# Talking to a Phage Decoration Protein, One Mutation at a Time

Our target is a head decoration protein from Gammaproteobacteria, a family whose members typically coat the outside of phage heads. Our binder is a minibinder of 66 residues.

Target: MPVMTEPVHAGEFIVSEGNNSISRELVELAADLTLLPGTILGKNTSTDVYGPLDPAADTGLQMAAGVLWDHVTTDATGGEGVIIARLAEVDQELLVWPEGITDEQKTTAVSELTSLDIILRTGEQG

Starting binder: SEAEDEEFIRFFVRIQRRVEEYFEERRRENPEIAEELERQRRERLANLRANFPPELLERILRRLAQ

In silico complex, binder last:
Amino acid sequence: MPVMTEPVHAGEFIVSEGNNSISRELVELAADLTLLPGTILGKNTSTDVYGPLDPAADTGLQMAAGVLWDHVTTDATGGEGVIIARLAEVDQELLVWPEGITDEQKTTAVSELTSLDIILRTGEQG
Amino acid sequence: SEAEDEEFIRFFVRIQRRVEEYFEERRRENPEIAEELERQRRERLANLRANFPPELLERILRRLAQ
């Protein structure tokens, strides 16, 4: 049995990021969410509202657009959250993927994050 | 500060080299979409560069040429 451990903290998934908050953005998040740090996010291209990556969507949420910085809870009106939007290296083992994502869908999302200069690390890459 | 600028430049260059390595491997493994992958990478990099002050951009380009 593991020792009682603290939950994942803000930015714990980050290996490196640009200084002066160049990597982070404040964005609008969808309503009625409870999300963990490291959650892969997509963006609704019609509204520019972010939500959990949803590979089955056709609104834009199926395309990886960032990684959530800290815990966020939004109510029925939605809310704001900080994301890693660019120029970062992240620990892939600490990322939160949508339930049921396939390996092919995950590979696509990794390519999309890499296009934003967000690089997934496994620790031994040099 | 100058120290913060230099740290950022080293970081940016390291990221760009890793992105280049990633997409080179992706193009090799997926030749059918290789041209599109390269076009997207160049376009996104150009957009990122457009937001750099000219003196930082010059330093970045020097480092990338090494």
């Amino acid at each position: 049995m593991p020792v009682m451990t603290e939950p994942v903290h803000a930015g714990e998934f980050i290996v490196s990021e640009g200084n002066n908050s160049i990597s982070r953005e404040l964005v609008e998040l969808a309503a009625d969410l409870t999300l963990l740090p490291g959650t892969i996010l997509g963006k609704n291209t019609s509204t520019d509202v972010y939500g959990p990556l949803d590979p089955a969507a056709d609104t834009g949420l199926q395309m990886a657009a960032g990684v959530l910085w800290d815990h966020v809870t939004t109510d029925a009106t939605g809310g704001e959250g900080v994301i890693i939007a660019r120029l970062a290296e992240v620990d892939q083992e600490l990322l939160v993927w949508p339930e049921g994502i396939t390996d092919e869908q995950k590979t696509t999302a990794v390519s999309e994050l890499t296009s934003l200069d967000i690089i997934l690390r496994t620790g031994e890459q040099g | 500060s100058e120290a913060e600028d230099e740290e950022f430049i080293r970081f940016f260059v390291r990221i760009q080299r890793r992105v280049e390595e990633y997409f080179e491997e992706r193009r090799r493994e997926n030749p059918e979409i290789a041209e599109e992958l390269e076009r997207q990478r160049r376009e996104r990099l150009a957009n990122l560069r457009a937001n750099f002050p000219p003196e930082l951009l010059e330093r970045i380009l020097r480092r990338l040429a090494q």

Nothing here is measured: the structures are computed, and so is each verdict on binding, which rests on how a structure prediction model scores the interface.

## The site

Let's look at the surface first. The target offers a helix carrying Val110, Ser111, Thr114 and Ser115, strand residues Ser16, Glu17, Glu89 and Ile119, and loop residues Gly18, Ile22, Leu87 and Asp117. It is a mixed surface: greasy patches, small hydroxyls and a few acids.

The starting binder meets it with its first helix. Phe8 rests on the target's Ile22, Phe11 covers Ser16, Glu17, Gly18 and Leu87, and Phe12 also touches Leu87. Further along, Ile15, Val19, Tyr22 and Phe23 follow the surface towards Ser111 and Ser115. Arg14 and Arg18 both form salt bridges with the target's Glu89, though they also sit near Arg121, which has the same charge.

Each mutant is compared with the current lead, the best design so far. At each heading, pause and guess.

## Phe8 to Tyr

The first mutation puts a hydroxyl on the ring at position 8, in helix 1. It is predicted to be harmful. In the lead, the binder's Phe8 packs against the target's Ile22. In the mutant, the model cannot place Tyr8 reliably, so we have no trustworthy new contacts to read. A likely reason is polarity: the added hydroxyl suits a greasy neighbour like Ile22 less well than a plain ring does. The starting design stays the current lead.

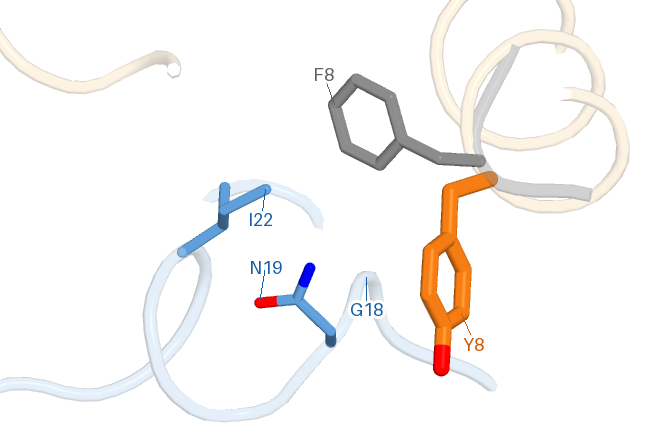
Close-up of Phe8 to Tyr, with the old side chain in gray, the new one in orange and the target's Gly18, Asn19 and Ile22 in blue. The close-ups each come from a single predicted structure, whose polar contacts are dashed; a bond that most other predictions lack is treated as absent in the text.

## Val19 to Ile

Here the side chain in the middle of helix 1 grows by a single carbon. The mutation is predicted to be very harmful. Val19 sits against the target's Thr114 and Ile119, and the replacement has no dependable position in the model. Isoleucine is just as greasy as valine, so size is the likelier problem: perhaps there is no room for the extra carbon. The lead does not change.

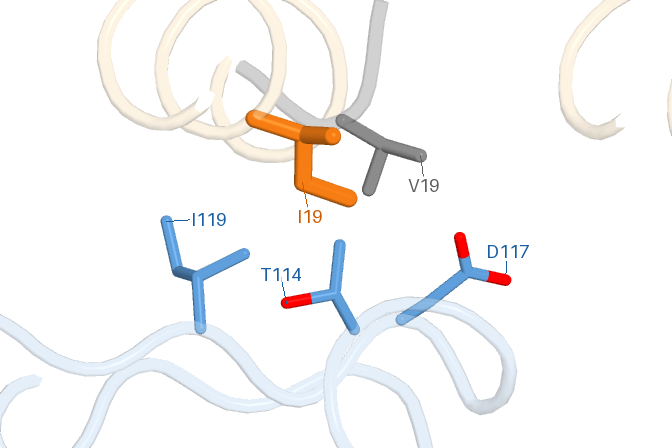
Close-up of Val19 to Ile, with the target's Thr114, Asp117 and Ile119.

## Phe11 to His and Tyr22 to Ile

Two mutations arrive together, both on helix 1, and both remove a large aromatic side chain. The pair is predicted to be harmful. Before the change, Phe11 covers Ser16, Glu17, Gly18 and Leu87 on the target, while Tyr22 packs on Val110, Ser111 and Thr114 and hydrogen-bonds to the backbone of Ser111. Neither new side chain is placed with confidence. Isoleucine cannot make tyrosine's side-chain hydrogen bond, and histidine is more polar than phenylalanine, so either swap could hurt. This mutant cannot divide the blame, and the lead stands.

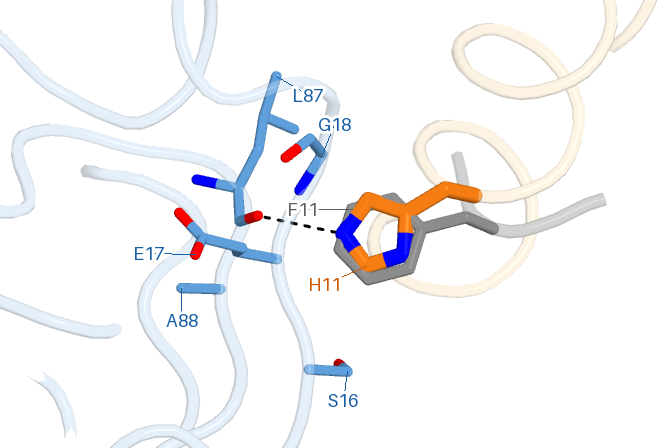
Close-up of Phe11 to His, with the target's Ser16, Glu17, Gly18, Leu87 and Ala88.

## Asn30 to Met and Gln40 to Asn

Now we leave the contact surface. Position 30 is in the loop after helix 1, and position 40 is in helix 2. Together the mutations are predicted to be helpful. Yet neither residue holds a steady contact with the target, before or after, so the contacts don't explain the gain. An indirect effect within the binder is possible, but nothing here demonstrates one, and we can't say which mutation matters. Both are carried forward, and this double mutant becomes the current lead.

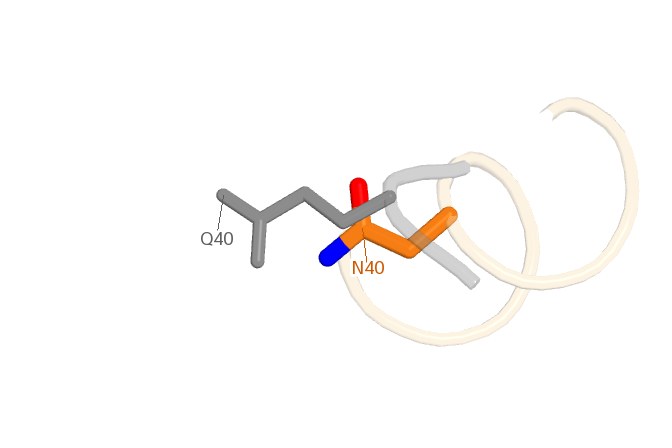
Close-up of Gln40 to Asn; no target residue is close enough to be drawn.

## Phe11 to Trp

Back to position 11, this time alone, with the largest aromatic side chain. The mutation is predicted to be very harmful. What makes this instructive is that Trp11 looks busy: it still packs on the target's Glu17, Gly18 and Leu87, and it gains a hydrogen bond to Ser16. Elsewhere, though, Ile15 loses its contact with Asp117, and Tyr22 loses its hydrogen bond to the backbone of Ser111. The bulkier ring may disturb how the rest of the helix sits. The lead keeps Phe11.

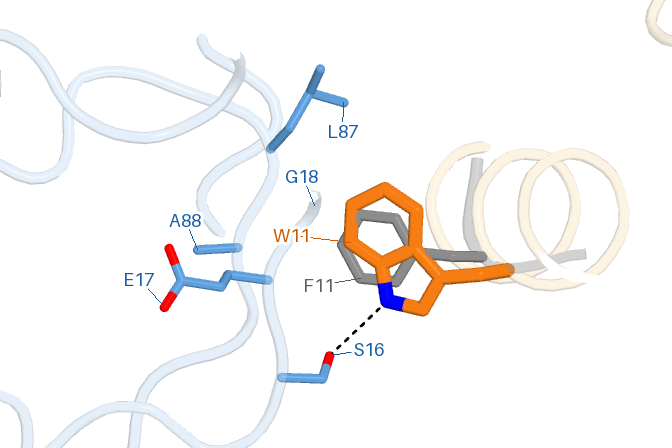
Close-up of Phe11 to Trp, with the target's Ser16, Glu17, Gly18, Leu87 and Ala88.

## Phe23 to Tyr

Near the far end of helix 1, another phenylalanine gains a hydroxyl. This one is predicted to be very harmful. The binder's Phe23 packs on the target's Thr114 and Ser115, two residues with hydroxyls of their own, so a polar partner might have seemed welcome. Instead, the model gives Tyr23 no settled position. Perhaps the spot has no good place for a longer, more polar side chain. The current lead is unchanged.

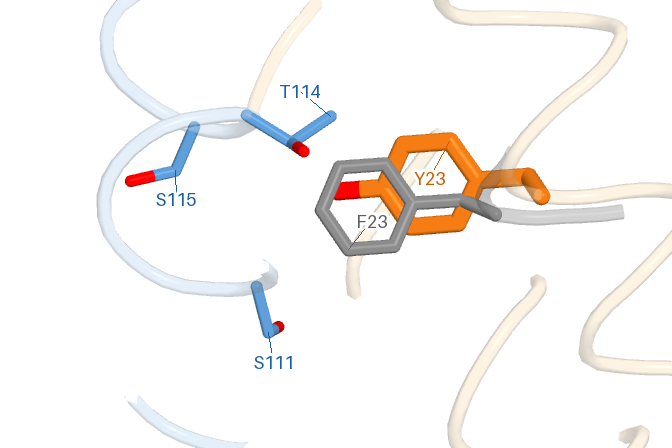
Close-up of Phe23 to Tyr, with the target's Ser111, Thr114 and Ser115.

## Phe11 to Trp and Arg14 to His

Tryptophan returns at position 11, now with a second mutation one helical turn along. The double mutant is predicted to be very harmful. Arg14 normally forms a salt bridge with the target's Glu89, and histidine is a less dependable positive charge. Neither new residue is placed reliably, however. Since Trp11 is already predicted to be very harmful alone, we can't tell what His14 adds. Neither mutation is kept.

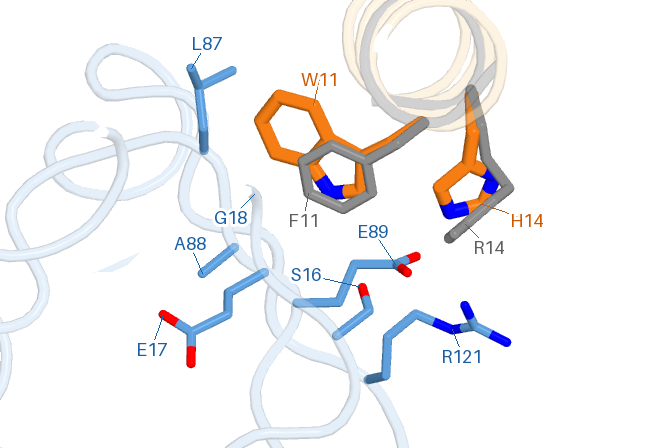
Phe11 to Trp and Arg14 to His, with the variant laid onto the earlier design's pose and the target's Ser16, Glu17, Gly18, Leu87, Ala88, Glu89 and Arg121 drawn.

## Ile15 to Leu

This is a quiet swap on helix 1: same atoms, same greasiness, different branching. It is predicted to be harmful. Ile15 touches Glu89, Asp117 and Ile119 on the target. Leu15 reaches Leu87 and keeps Glu89, but drops Asp117 and Ile119. With greasiness nearly equal, the shape of the side chain is the likely difference. The lead holds on to isoleucine.

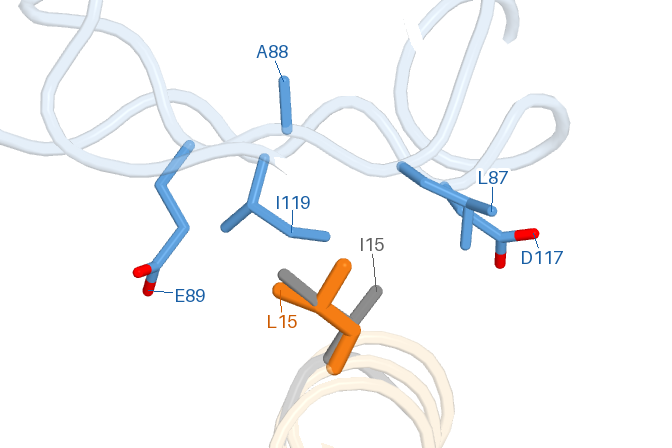
Close-up of Ile15 to Leu, with the target's Leu87, Ala88, Glu89, Asp117 and Ile119.

## Phe52 to Leu

Position 52 lies in the loop after helix 2, and the mutation trades an aromatic ring for a smaller greasy side chain. It is predicted to be helpful. Neither Phe52 nor Leu52 steadily touches the target. The visible change is at a distance: the binder's Leu37, on helix 2, now packs on the target's Ser111, Glu112 and Ser115. Against that, Gln16 loses a hydrogen bond to Asp117, and Tyr22 loses its packing on Val110. A slight shift of helix 2 would fit this pattern, but that is an inference. Leu52 joins the current lead.

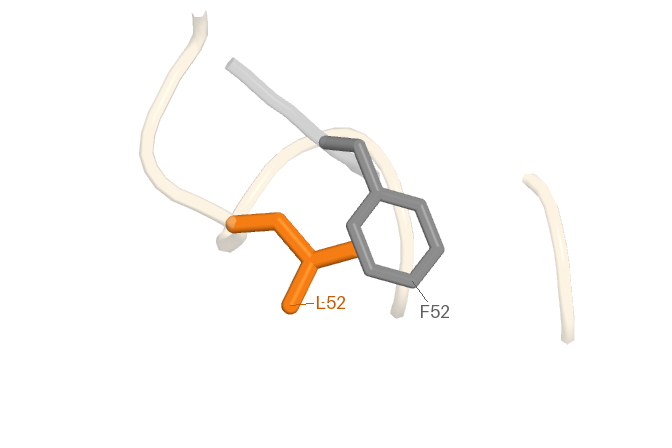
Close-up of Phe52 to Leu; no target residue is close enough to be drawn.

## Tyr22 to Trp

We swap one aromatic for a larger one at a position that, in this lead, hydrogen-bonds to both the side chain and the backbone of the target's Ser111. The mutation is predicted to be very harmful. Trp22 still packs on Ser111 and Thr114, and it adds Val110, but both hydrogen bonds vanish. So do all three of Leu37's contacts. A few new contacts appear elsewhere, including Asn40 with Ser111, without rescuing the prediction. Losing the tyrosine hydroxyl is a plausible cause, along with the added bulk. Tyr22 stays in the lead.

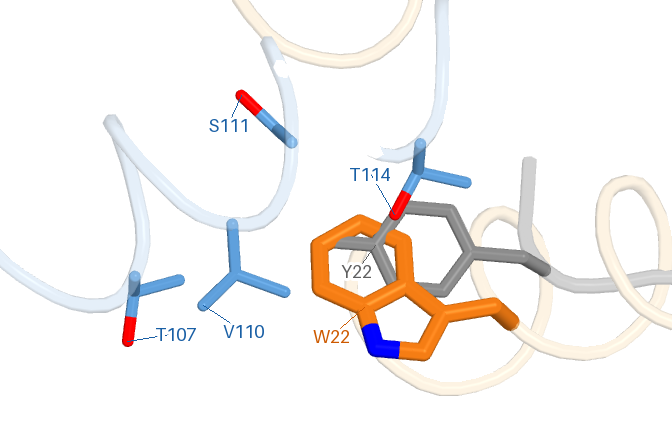
Close-up of Tyr22 to Trp, with the target's Thr107, Val110, Ser111 and Thr114.

## Phe11 to Tyr and Gln16 to Lys

Both mutations look sensible on paper: a hydroxyl near the target's Ser16, and a positive charge near its Asp117. The pair is predicted to be very harmful. On paper they even deliver. Tyr11 hydrogen-bonds to Ser16 and to the backbone of Ser16 and Glu17, while Lys16 forms a salt bridge with Asp117, which Gln16 only grazes. But Tyr11 gives up Leu87, and Leu37 again loses its three contacts. New polar contacts may not repay lost greasy packing. The two effects can't be separated, and the lead is untouched.

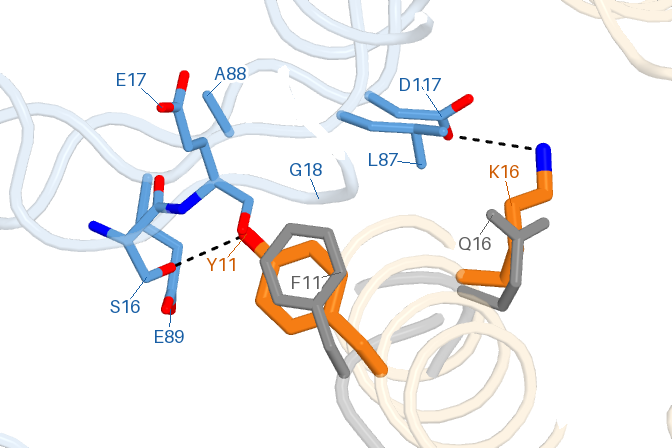
Close-up of Phe11 to Tyr and Gln16 to Lys, with the target's Ser16, Glu17, Gly18, Leu87, Ala88, Glu89 and Asp117.

## Phe23 to Ala

We saw position 23 become more polar; now it shrinks almost to nothing. This mutation too is predicted to be very harmful. Phe23's packing on Thr114 and Ser115 disappears, and Ala23 has no steady contact to replace it. Tyr22 also loses its hydrogen bond to the side chain of Ser111. The simplest reading is lost contact area, because alanine is too small to fill the space the ring leaves. Phe23 remains in the lead.

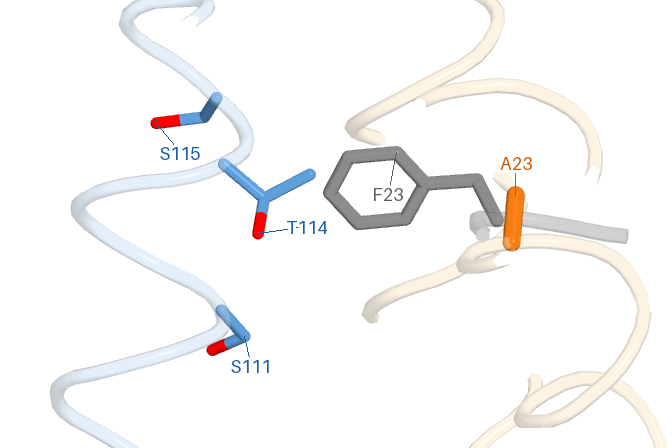
Close-up of Phe23 to Ala, with the target's Ser111, Thr114 and Ser115.

## Arg41 to Ala

Over to helix 2, where Arg41 packs on the target's Ser115 and forms a salt bridge with Asp117. Cutting it back to alanine is predicted to be harmful. Ala41 makes no steady contact. Gln16 recovers a hydrogen bond to Asp117, and Tyr22 regains Val110, but these don't make up the difference. Losing a positive charge beside an acid is the natural explanation. The arginine stays.

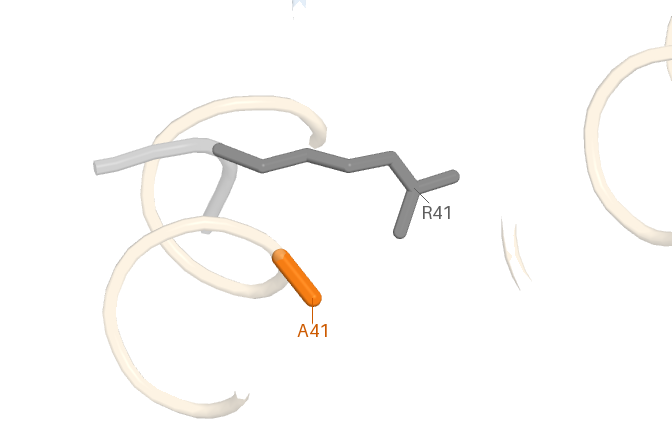
Close-up of Arg41 to Ala, with the old binder laid onto the new pose; no target residue is close enough to be drawn.

## Phe8 to Thr

Position 8 again, now with a small, partly polar side chain. The mutation is predicted to be harmful. Thr8 loses the packing on the target's Ile22. Phe12 picks up Ile22 instead, but Tyr22 loses both of its hydrogen bonds to Ser111. Threonine offers less greasy surface than phenylalanine, which is probably part of the cost. The current lead keeps its ring here.

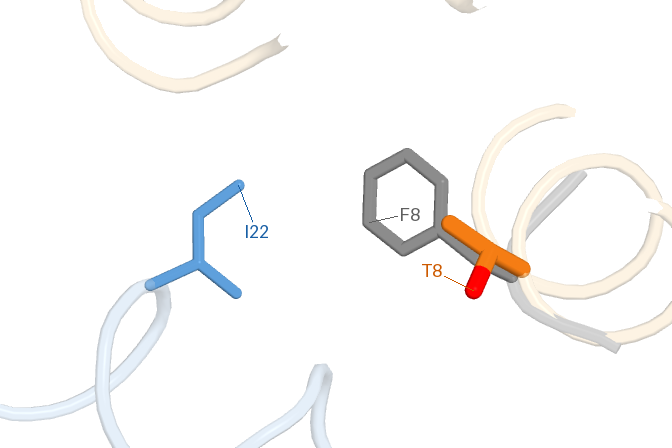
Close-up of Phe8 to Thr, with the target's Ile22.

## Arg14 to Lys and Tyr22 to Trp

Trp22 comes back, paired with a swap of one positive charge for another. The pair is predicted to be very harmful. Lys14 keeps the salt bridge with the target's Glu89. Trp22 packs on Val110, Ser111 and Thr114 but loses the hydrogen bonds to Ser111, and Leu37's contacts go too, much as when Trp22 was tried alone. That earlier mutant makes Trp22 a sufficient explanation, so the effect of Lys14 remains unknown. The lead stays put.

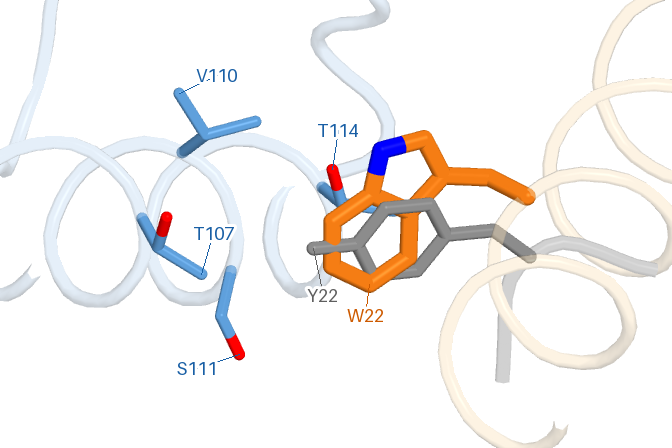
Close-up of Tyr22 to Trp, with the target's Thr107, Val110, Ser111 and Thr114.

## Arg18 to Lys

The same kind of swap, now alone and one turn further along. It is predicted to be very harmful. Remarkably, Lys18 keeps the direct contacts that matter most on paper: the salt bridge with Glu89 and the packing on Ile119. The visible losses are elsewhere, in Tyr22's hydrogen bond to the backbone of Ser111 and in Leu37's contacts with Ser111 and Glu112. The charge is unchanged, so the difference in side-chain size and shape may matter, but the contacts explain this only partly. Arg18 is retained.

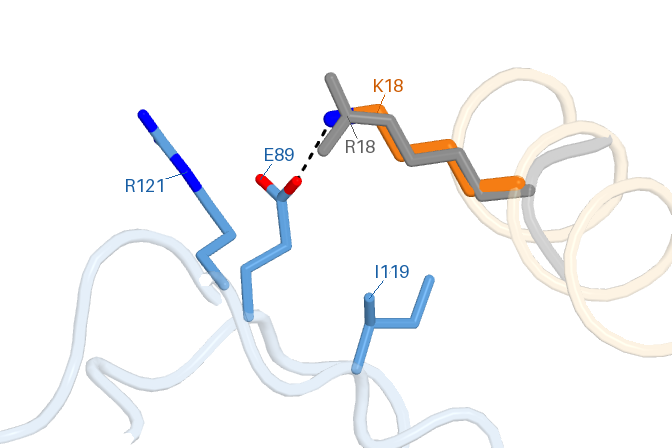
Close-up of Arg18 to Lys, with the target's Glu89, Ile119 and Arg121.

## Arg26 to Phe

Near the end of helix 1, a charged side chain that only grazes the target's Ser111 gives way to a greasy ring. The mutation is predicted to be helpful. Phe26 packs properly on Ser111, Tyr22 regains Val110, and Arg44 gains a hydrogen bond to Ser115. Tyr22 does give up its hydrogen bond to Ser111. The likely benefit is extra packing at the edge of the site. Phe26 is carried forward in the new current lead.

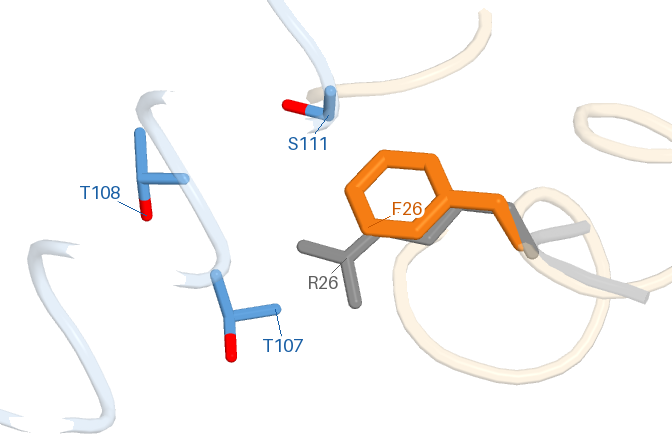
Close-up of Arg26 to Phe, with the target's Thr107, Thr108 and Ser111.

## Phe8 to Ser and Phe11 to Ser

Two rings on helix 1 become small and polar at once. The pair is predicted to be very harmful. Ser8 packs on the target's Gly18 rather than Ile22, and Ser11 keeps only marginal contact with Ser16 and Glu17. Arg14 gains a hydrogen bond to Ser16, and Leu52 reaches Ile22, but that is thin compensation. The loss of greasy surface is the likely cause, though the pair doesn't show which ring costs more. The lead remains as it was.

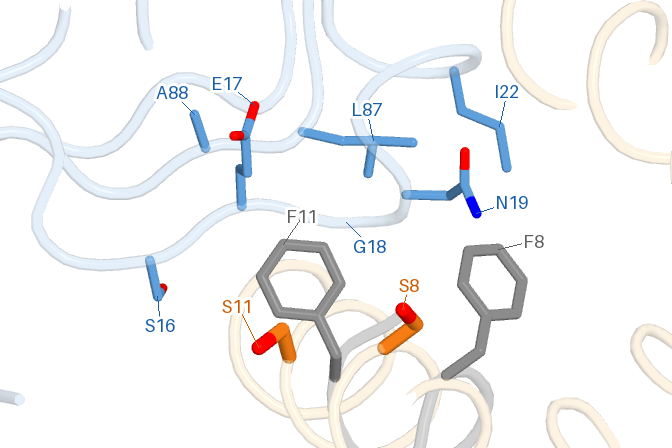
Close-up of Phe11 to Ser and Phe8 to Ser, with the target's Ser16, Glu17, Gly18, Asn19, Ile22, Leu87 and Ala88.

## The best design

That leaves the Arg26 to Phe mutant as the overall best. It carries Phe26, Met30, Asn40 and Leu52, and is predicted to bind much better than the starting design.

Final binder: SEAEDEEFIRFFVRIQRRVEEYFEEFRREMPEIAEELERNRRERLANLRANLPPELLERILRRLAQ

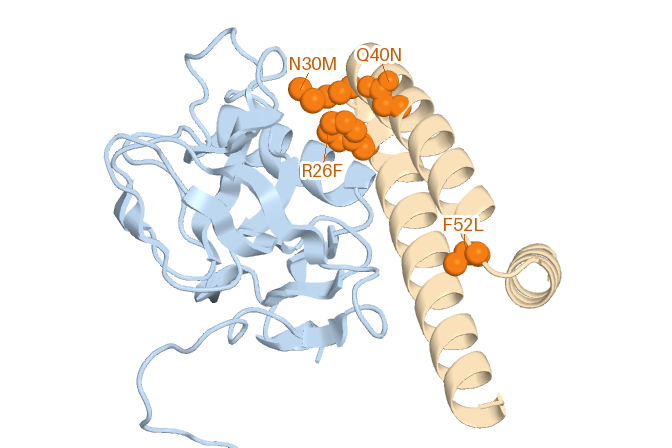
The whole final complex, with the target in pale blue, the binder in pale orange and the side chains that differ from the start as orange spheres.

## What this target wants from a binder

The predictions favor a first helix that presents a greasy, closely fitted face. Phenylalanine at position 8 suits the target's Ile22; tyrosine and threonine are both predicted to be worse. Phenylalanine at position 11 spans Ser16 to Leu87. Tryptophan fails there alone, while histidine, tyrosine and serine were tried only alongside other mutations, so the case against them is weaker. Position 23 also favors phenylalanine over both tyrosine and alanine.

In the middle, keep Ile15 and Val19, where even small changes of shape or size are predicted to cost binding. Keep Tyr22, which can both pack and hydrogen-bond near Ser111; tryptophan fails there alone. At position 26, a greasy ring is favored over arginine.

For charge, the target's acids favor arginine at positions 18 and 41, facing Glu89 and Asp117. Lysine is not an equal substitute at 18. Arg14 also pairs with Glu89, but its replacements were never tested alone.

Avoid trading greasy packing for new polar contacts, and avoid assuming that a bigger ring is a better one. Finally, look beyond the interface: Leu52 is predicted to help without touching the target, as is the pair Met30 and Asn40, for reasons the contacts leave open.